The starting design is a minibinder of 86 residues, and its target is nucleoside 2-deoxyribosyltransferase.

Target sequence: MSRRIYVASSWRNPKQPAVVAALRAAGHEVYDFRNPFNGVPGFAWSEIDPNWEAWSAAEYRRLLTTHPIAARGFVSDLRGMQWADTCVLVLPCGRSAHLEAGWFCGAGKRCLILTQDGEEPELMALLATDICISLEEVVRALATRRTAPLAAAAEVSHA

Starting design: GLKDVDLSGVDLLTVYAFNDNGDPYGSEQFTRDDLRGENLEDVLDIVLEDVEDYLDANGITEDQDLFILFVSEYGAIATADVTHPR

This is the structural model for those sequences.
């Protein structure tokens, strides 16, 4: 069954392109943040402010919430997330990719986590429908398992 | 819906409009006084009037599918997908 997949990871994870390719080869449509739908691949914080590393929390919040460069980057990925019915989180990654995966879990959408040896344990990975330890497991899970997300399953109990 | 979003405690709202290609059509800020008695549908109407001016100024003659992002000084609070007709 073909899925619309948002791949969450890090720019620094060299395995992410191979994951995208394998998912597409399996017949899925994939949002790849390296090649977003609007053609805007992202931004460096230095484009907003060359002194970004010295930001106070107040400066970070103000610039994040009022700067059009940040807004454009956020909307680019948010549109990919809204389009997708499934998230694949490819570890290792930064905190932003975990927030994206969490959003899918809370939205009642499918989320698979591709982990590897050496990753720190994360209790809340249990929110995902599948914890996979190889790319083969991700592809097989998408082909053969139909596990409902916890958020979606919980809503059946009341009227 | 947009009209049910609670704006209490919001002193600054920044609203952005983008087309499907991610091109910005502008942003607009609303202070607490601007928001008095308004809901986000009212705000959206104002933003769409500004987009109309932008489309006119840039000679854009095709209907525009827009993505609208509403961000308070504390974080993003709403989105909307709209078609702006020409």
């Amino acid at each position: 069954m073909s899925r619309r997949i948002y791949v969450a990871s890090s720019w620094r994870n060299p395995k992410q392109p191979a994951v995208v390719a394998a998912l597409r080869a399996a017949g899925h449509e994939v949002y790849d943040f390296r090649n977003p739908f609007n053609g805007v691949p992202g931004f460096a914080w230095s484009e907003i402010d060359p002194n970004w590393e010295a930001w106070s929390a107040a400066e970070y919040r103000r610039l994040l919430t009022t700067h059009p460069i940040a807004a454009r980057g956020f909307v680019s990925d948010l549109r990919g997330m809204q389009w997708a019915d499934t998230c694949v989180l490819v570890l290792p990654c930064g905190r932003s990719a975990h927030l994206e995966a969490g959003w899918f879990c809370g939205a009642g959408k499918r989320c698979l986590i591709l982990t590897q040896d050496g990753e720190e344990p994360e209790l809340m990975a249990l929110l995902a429908t599948d914890i996979c330890i190889s790319l083969e497991e991700v592809v097989r899970a998408l082909a053969t398992r139909r596990t409902a997300p916890l958020a979606a399953a919980a809503e059946v109990s009341h009227a | 819906g947009l009209k049910d979003v609670d704006l209490s405690g919001v002193d600054l709202l920044t609203v952005y409009a983008f087309n499907d290609n991610g091109d910005p059509y502008g942003s607009e800020q609303f202070t607490r006084d601007d928001l008095r008695g308004e809901n986000l549908e009212d705000v959206l109407d104002i933003v769409l009037e500004d987009v109309e001016d932008y489309l006119d100024a840039n000679g854009i003659t095709e209907d525009q599918d827009l993505f609208i992002l509403f961000v308070s000084e504390y974080g993003a609070i709403a989105t909307a997908d709209v078609t702006h007709p020409r």

The binder lays the face of a β-sheet against a mostly helical part of the target. Binder Y16 hydrogen-bonds to the backbone of target T65 and T66 and rests on P68 and A71. Binder F18, F67, L69 and A76 together cover a nonpolar patch formed by target A71, F74, V75 and L78. On one side, binder V71 meets target T65 and binder Y74 meets target R61. On the other, binder D20 and D81 form salt bridges with target R79, while binder D23 pairs with target R72, which also hydrogen-bonds to the backbone of binder G22.

All structures and outcomes here are computed, and none has been checked by experiment. Every edit is to the binder, and each trial is compared with the working design, the best one up to that point.

## Trial 1: Positions 69 and 73

What does L69A + E73F do to the starting design? Predicted binding is much weaker, and the variant has no reliable placement on the target. L69 normally lies against target F74 and V75, whereas E73 only grazes target R61 and T65. Alanine probably leaves a gap over the nonpolar patch, though the new phenylalanine may share the blame.

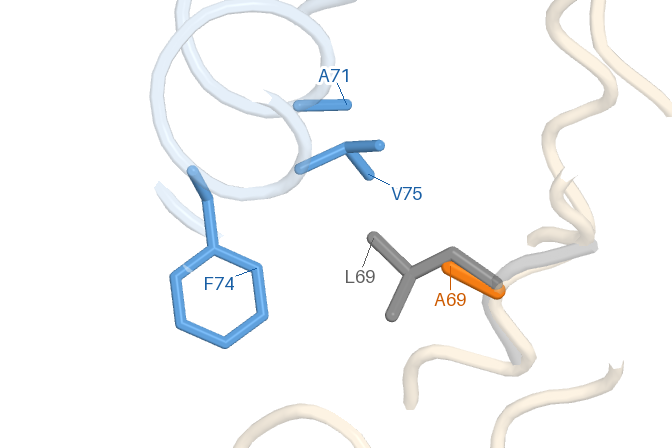
L69A near target A71, F74 and V75, with the variant laid onto the earlier design's pose, the old side chain in gray, the new one in orange and target residues in blue. Only one of the repeated predictions is pictured each time, with dashes for its possible hydrogen bonds; the text follows the consensus of the predictions, so the two can differ.

## Trial 2: Positions 21 and 71

How does N21K + V71G fare? The modelled interface deteriorates sharply, leaving the binder's position uncertain. Glycine removes the side chain that touches target T65 and tends to loosen a strand. Lysine puts a positive charge near target R72, which N21 only brushes. Either could be responsible.

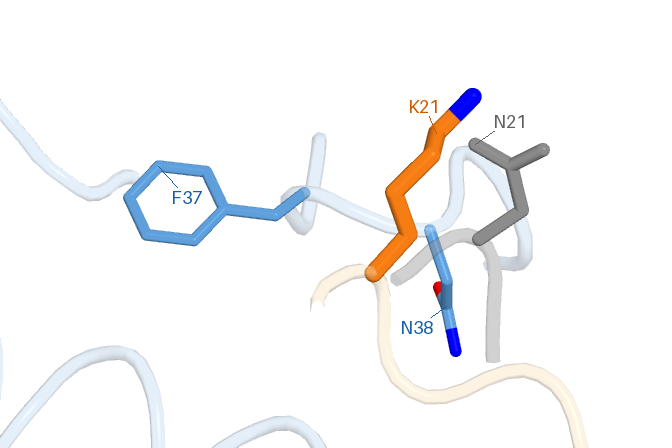
N21K beside target F37 and N38.

## Trial 3: Positions 23 and 24

What follows from D23E + P24D? The pair is predicted to destabilize the complex greatly, and no dependable binding arrangement emerges. D23 forms a salt bridge with target R72, while P24 hardly reaches that arginine. Extra negative charge might seem to suit the spot, but a longer acid and the loss of proline may together disturb the loop's geometry.

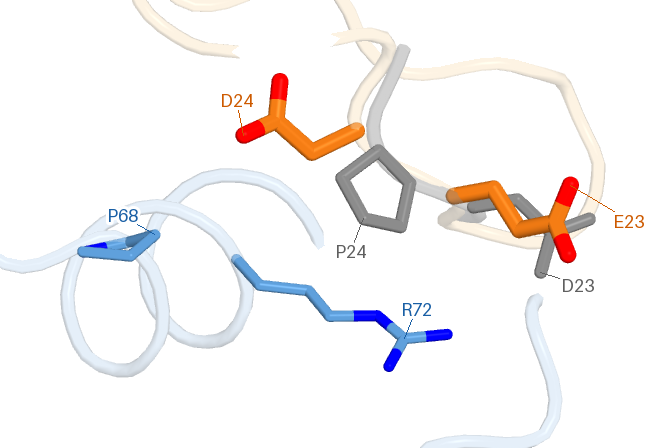
D23E + P24D near target P68 and R72, with the variant laid onto the earlier design's pose.

## Trial 4: Positions 21 and 73

What is the effect of N21D + E73K? The variant ranks lower. Like the asparagine before it, D21 only skims target N38, V40 and R72. K73 comes to rest against target R61, closer than the glutamate does. That brings like charges together, a possible cost that cannot be separated from the edit at 21.

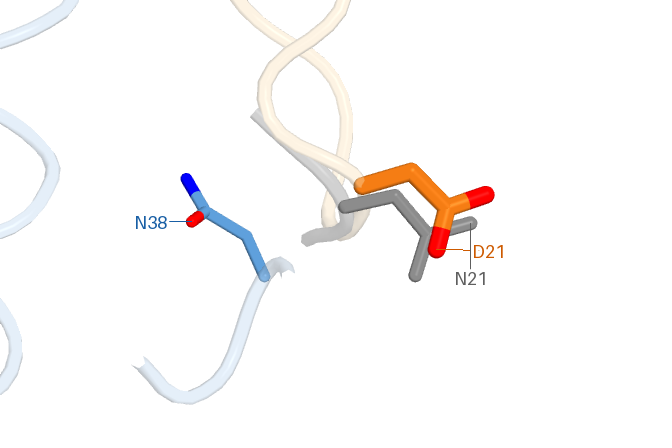
N21D beside target N38.

## Trial 5: Positions 73 and 79

What happens with E73K + T79I? The modelled interaction gets far weaker, and the binder has no convincing seat on the target. Binder T79 only fringes target L78 and Q82, so the old contacts explain little. E73K accompanies a smaller drop in trial 4, which casts some suspicion on the isoleucine without isolating it.

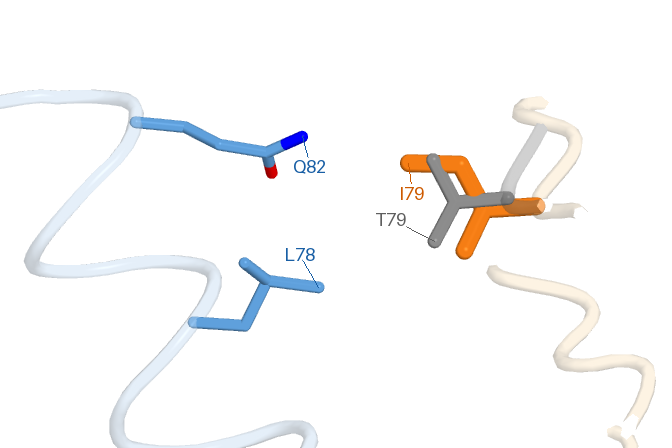
T79I near target L78 and Q82.

## Trial 6: Positions 71 and 74

Where does V71A + Y74K leave the design? Predicted binding is weaker. A71 of the binder scarcely reaches target T65, where valine sits snugly, and K74 gives up the tyrosine's packing against target R61. Lost surface contact and a positive charge near an arginine are both plausible causes. The starting design remains the working design.

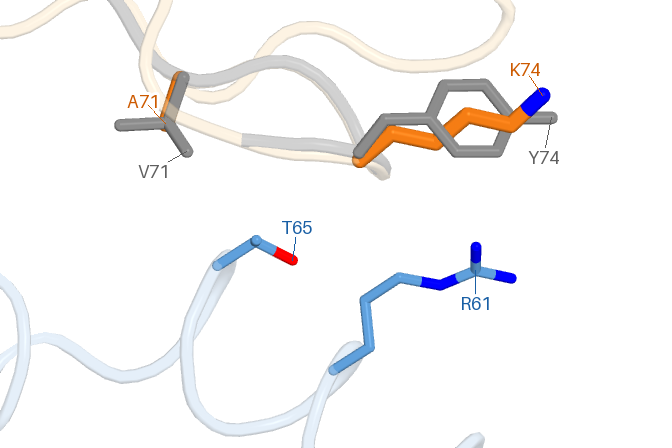
V71A + Y74K with target R61 and T65.

## Trial 7: Position 16

What does Y16W do on its own? The modelled interface improves. Tyrosine's hydrogen bonds to the backbone of target T65 and T66 disappear, and tryptophan spreads over target T66, H67, P68 and A71. The salt bridge from binder D20 to target R79 also drops out. A broad ring seems to be worth more here than the hydroxyl's bonds. Y16W enters the working design.

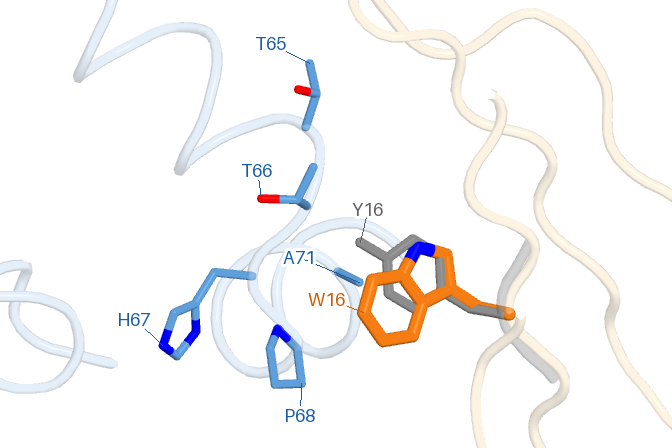
Y16W with target T65, T66, H67, P68 and A71.

## Trial 8: Positions 67 and 81

How does F67T + D81Y compare? It is predicted to destabilize the complex. F67 spans target V75, L78, R79 and Q82, but threonine keeps only V75. Y81 trades a salt bridge with target R79 for packing on R79 and Q82 and a hydrogen bond to Q82. Elsewhere, binder D20 regains target R79 and binder L69 reaches target A71. These gains apparently fail to offset the lost ring and charge.

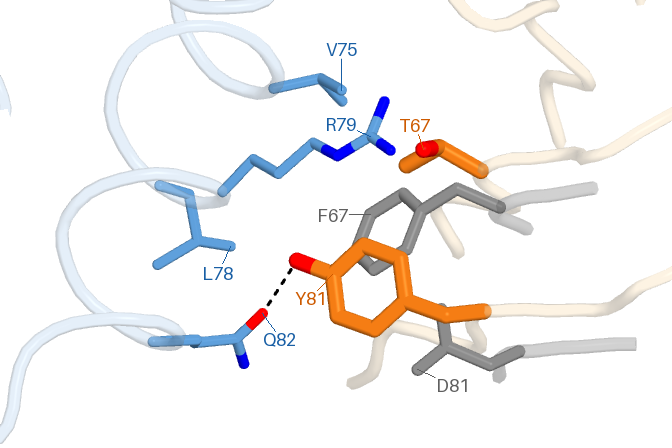
F67T + D81Y with target V75, L78, R79 and Q82.

## Trial 9: Positions 69 and 81

What comes of L69I + D81E? Predicted binding is about the same. Isoleucine covers target F74 and V75 as leucine does. E81 loses the salt bridge to target R79, but binder D20 forms one, perhaps compensating. Binder W16 slips off target H67, and binder A76 off target F74. Neither edit is carried forward.

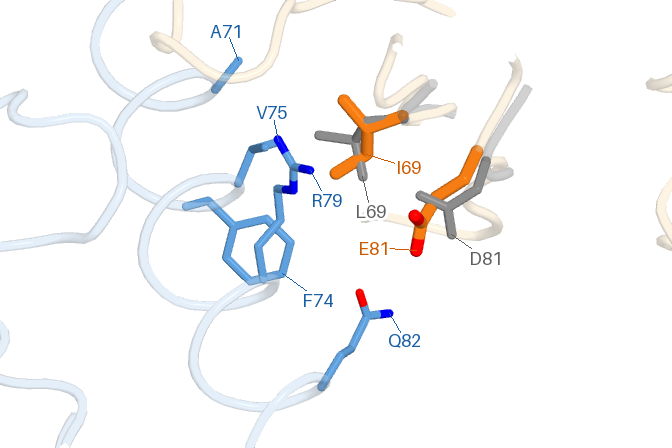
L69I + D81E with target A71, F74, V75, R79 and Q82.

## Trial 10: Positions 24 and 74

How does the complex respond to P24L + Y74L? The modelled interaction gets stronger. L74 lies against target R61 as tyrosine does, so an aromatic ring appears unnecessary there. L24 makes no lasting contact, where proline grazes target R72, and the bridge from binder D20 to target R79 returns. The contacts do not show which edit helps, and both join the working design.

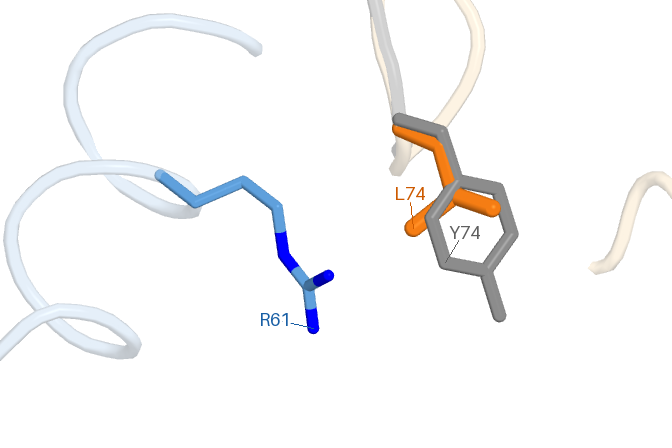
Y74L beside target R61.

## Trial 11: Positions 14 and 79

What does T14M + T79S bring? The variant ranks far lower. M14 settles on target T66, which the threonine hardly touches, and S79 gains a hydrogen bond to target Q82. These added contacts do not explain the result. Both edits remove a β-branched residue from a strand, so a less stable binder sheet is one possibility.

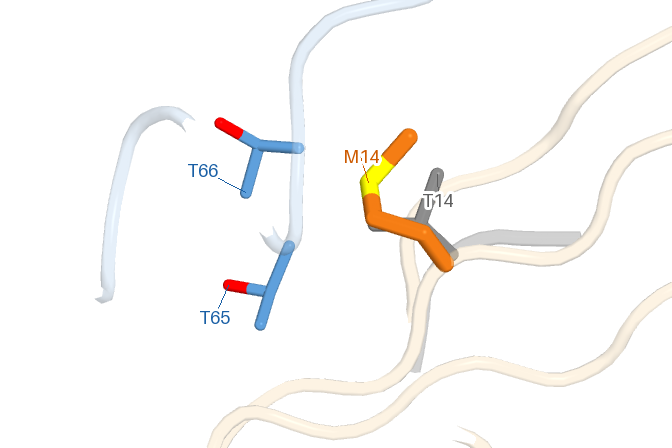
T14M with target T65 and T66.

## Trial 12: Position 67

What about F67N alone? The modelled interface deteriorates. Asparagine touches and hydrogen-bonds to target R79, but abandons the phenylalanine's contacts with target V75, L78 and Q82. Together with trial 8, this suggests that the position needs a large ring, and that a small polar side chain covers too little of the helix.

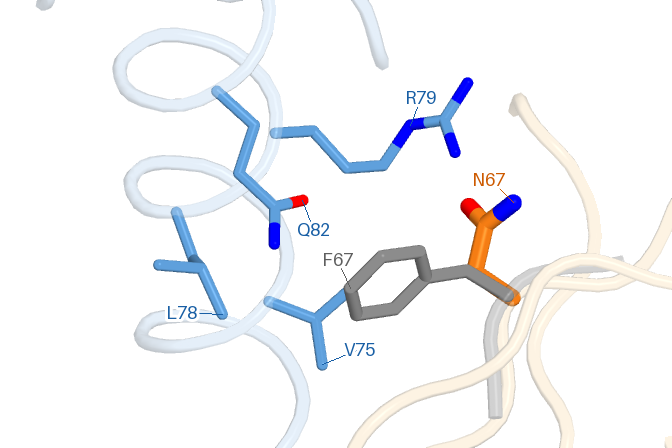
F67N with target V75, L78, R79 and Q82.

## Trial 13: Position 73

How does E73D turn out? Predicted binding is weaker. Both acids make only glancing contact with target R61 and T65, so the interface offers no clear explanation. Since the charge is unchanged, side-chain length or the shape of the binder's loop may matter.

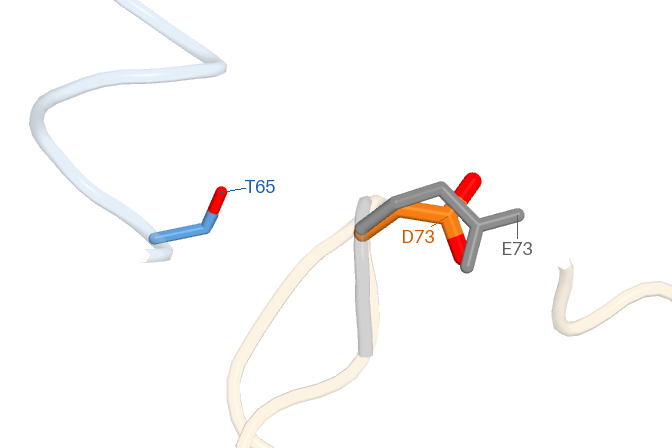
E73D near target T65.

## Trial 14: Positions 22 and 67

What is the result of G22N + F67Y? The pair is predicted to stabilize the complex. In the working design, G22 only brushes the target. N22 nestles against target N38 and G39 and hydrogen-bonds to the N38 backbone and to R79, while its own backbone bonds to target R72. Y67 lets go of target L78, keeps V75, R79 and Q82, and adds a hydrogen bond to Q82.

Nearby, the backbone of binder N19 bonds to target R79, binder D23 again pairs with target R72, and binder T79 bonds to target Q82, although binder D81 loses its salt bridge. The richer polar network probably accounts for the gain, but neither edit can be credited alone. Both are carried forward.

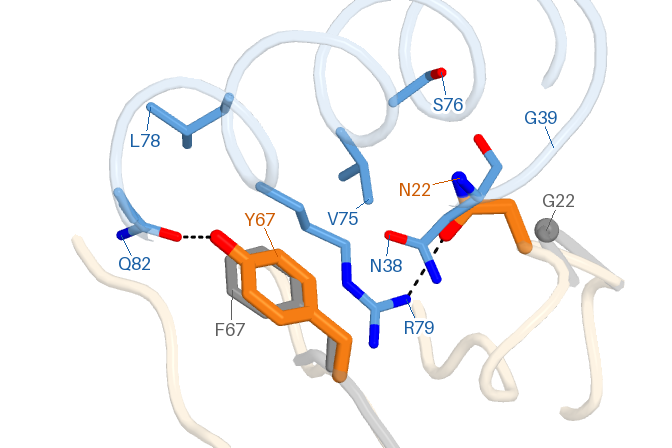
G22N + F67Y with target N38, G39, V75, S76, L78, R79 and Q82.

## Trial 15: Position 18

What does F18W change? The modelled interaction gets much weaker. Tryptophan touches the same target residues as phenylalanine, A71, R72 and V75, so the contacts alone do not account for the drop. The larger ring may crowd a site that is already filled. F18 stays.

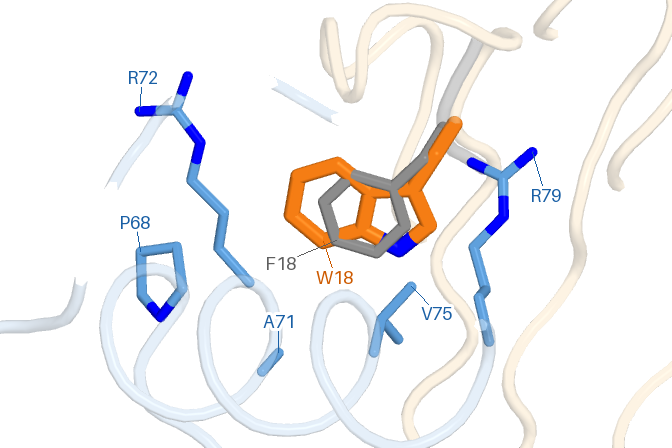
F18W with target P68, A71, R72, V75 and R79.

## What the target wants

The best design overall comes from trial 14 and carries Y16W + G22N + P24L + F67Y + Y74L. It ranks far higher than the start, and its interface is predicted with confidence.

Final design: GLKDVDLSGVDLLTVWAFNDNNDLYGSEQFTRDDLRGENLEDVLDIVLEDVEDYLDANGITEDQDLYILFVSELGAIATADVTHPR

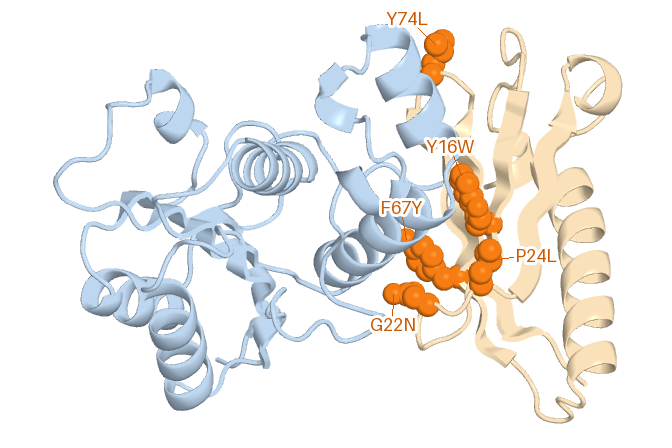
The final complex, with the target in pale blue, the binder in pale orange and the side chains that differ from the start as orange spheres.

The predictions favor a fitted nonpolar center over target A71, F74 and V75, supplied by binder F18, L69 and A76, with isoleucine apparently tolerated at 69. Ring size matters by position: tryptophan at binder 16 against target T66 and A71, phenylalanine at 18, and an aromatic at 67 across target V75, R79 and Q82. Binder V71 and L74 extend the packing to target T65 and R61.

Around this center, the predictions favor acids and hydrogen-bonding groups facing target R72, R79 and Q82. Binder D20 and D23 provide the salt bridges, N22 links both arginines to the target loop at N38, and Y67 and T79 bond to Q82.

They disfavor tryptophan at binder 18, small polar residues at 67 and even a shorter acid at 73. On the less direct evidence of paired edits, also avoid shrinking binder 69 or 71, placing lysine near the target's arginines, and replacing the strand threonines at 14 and 79.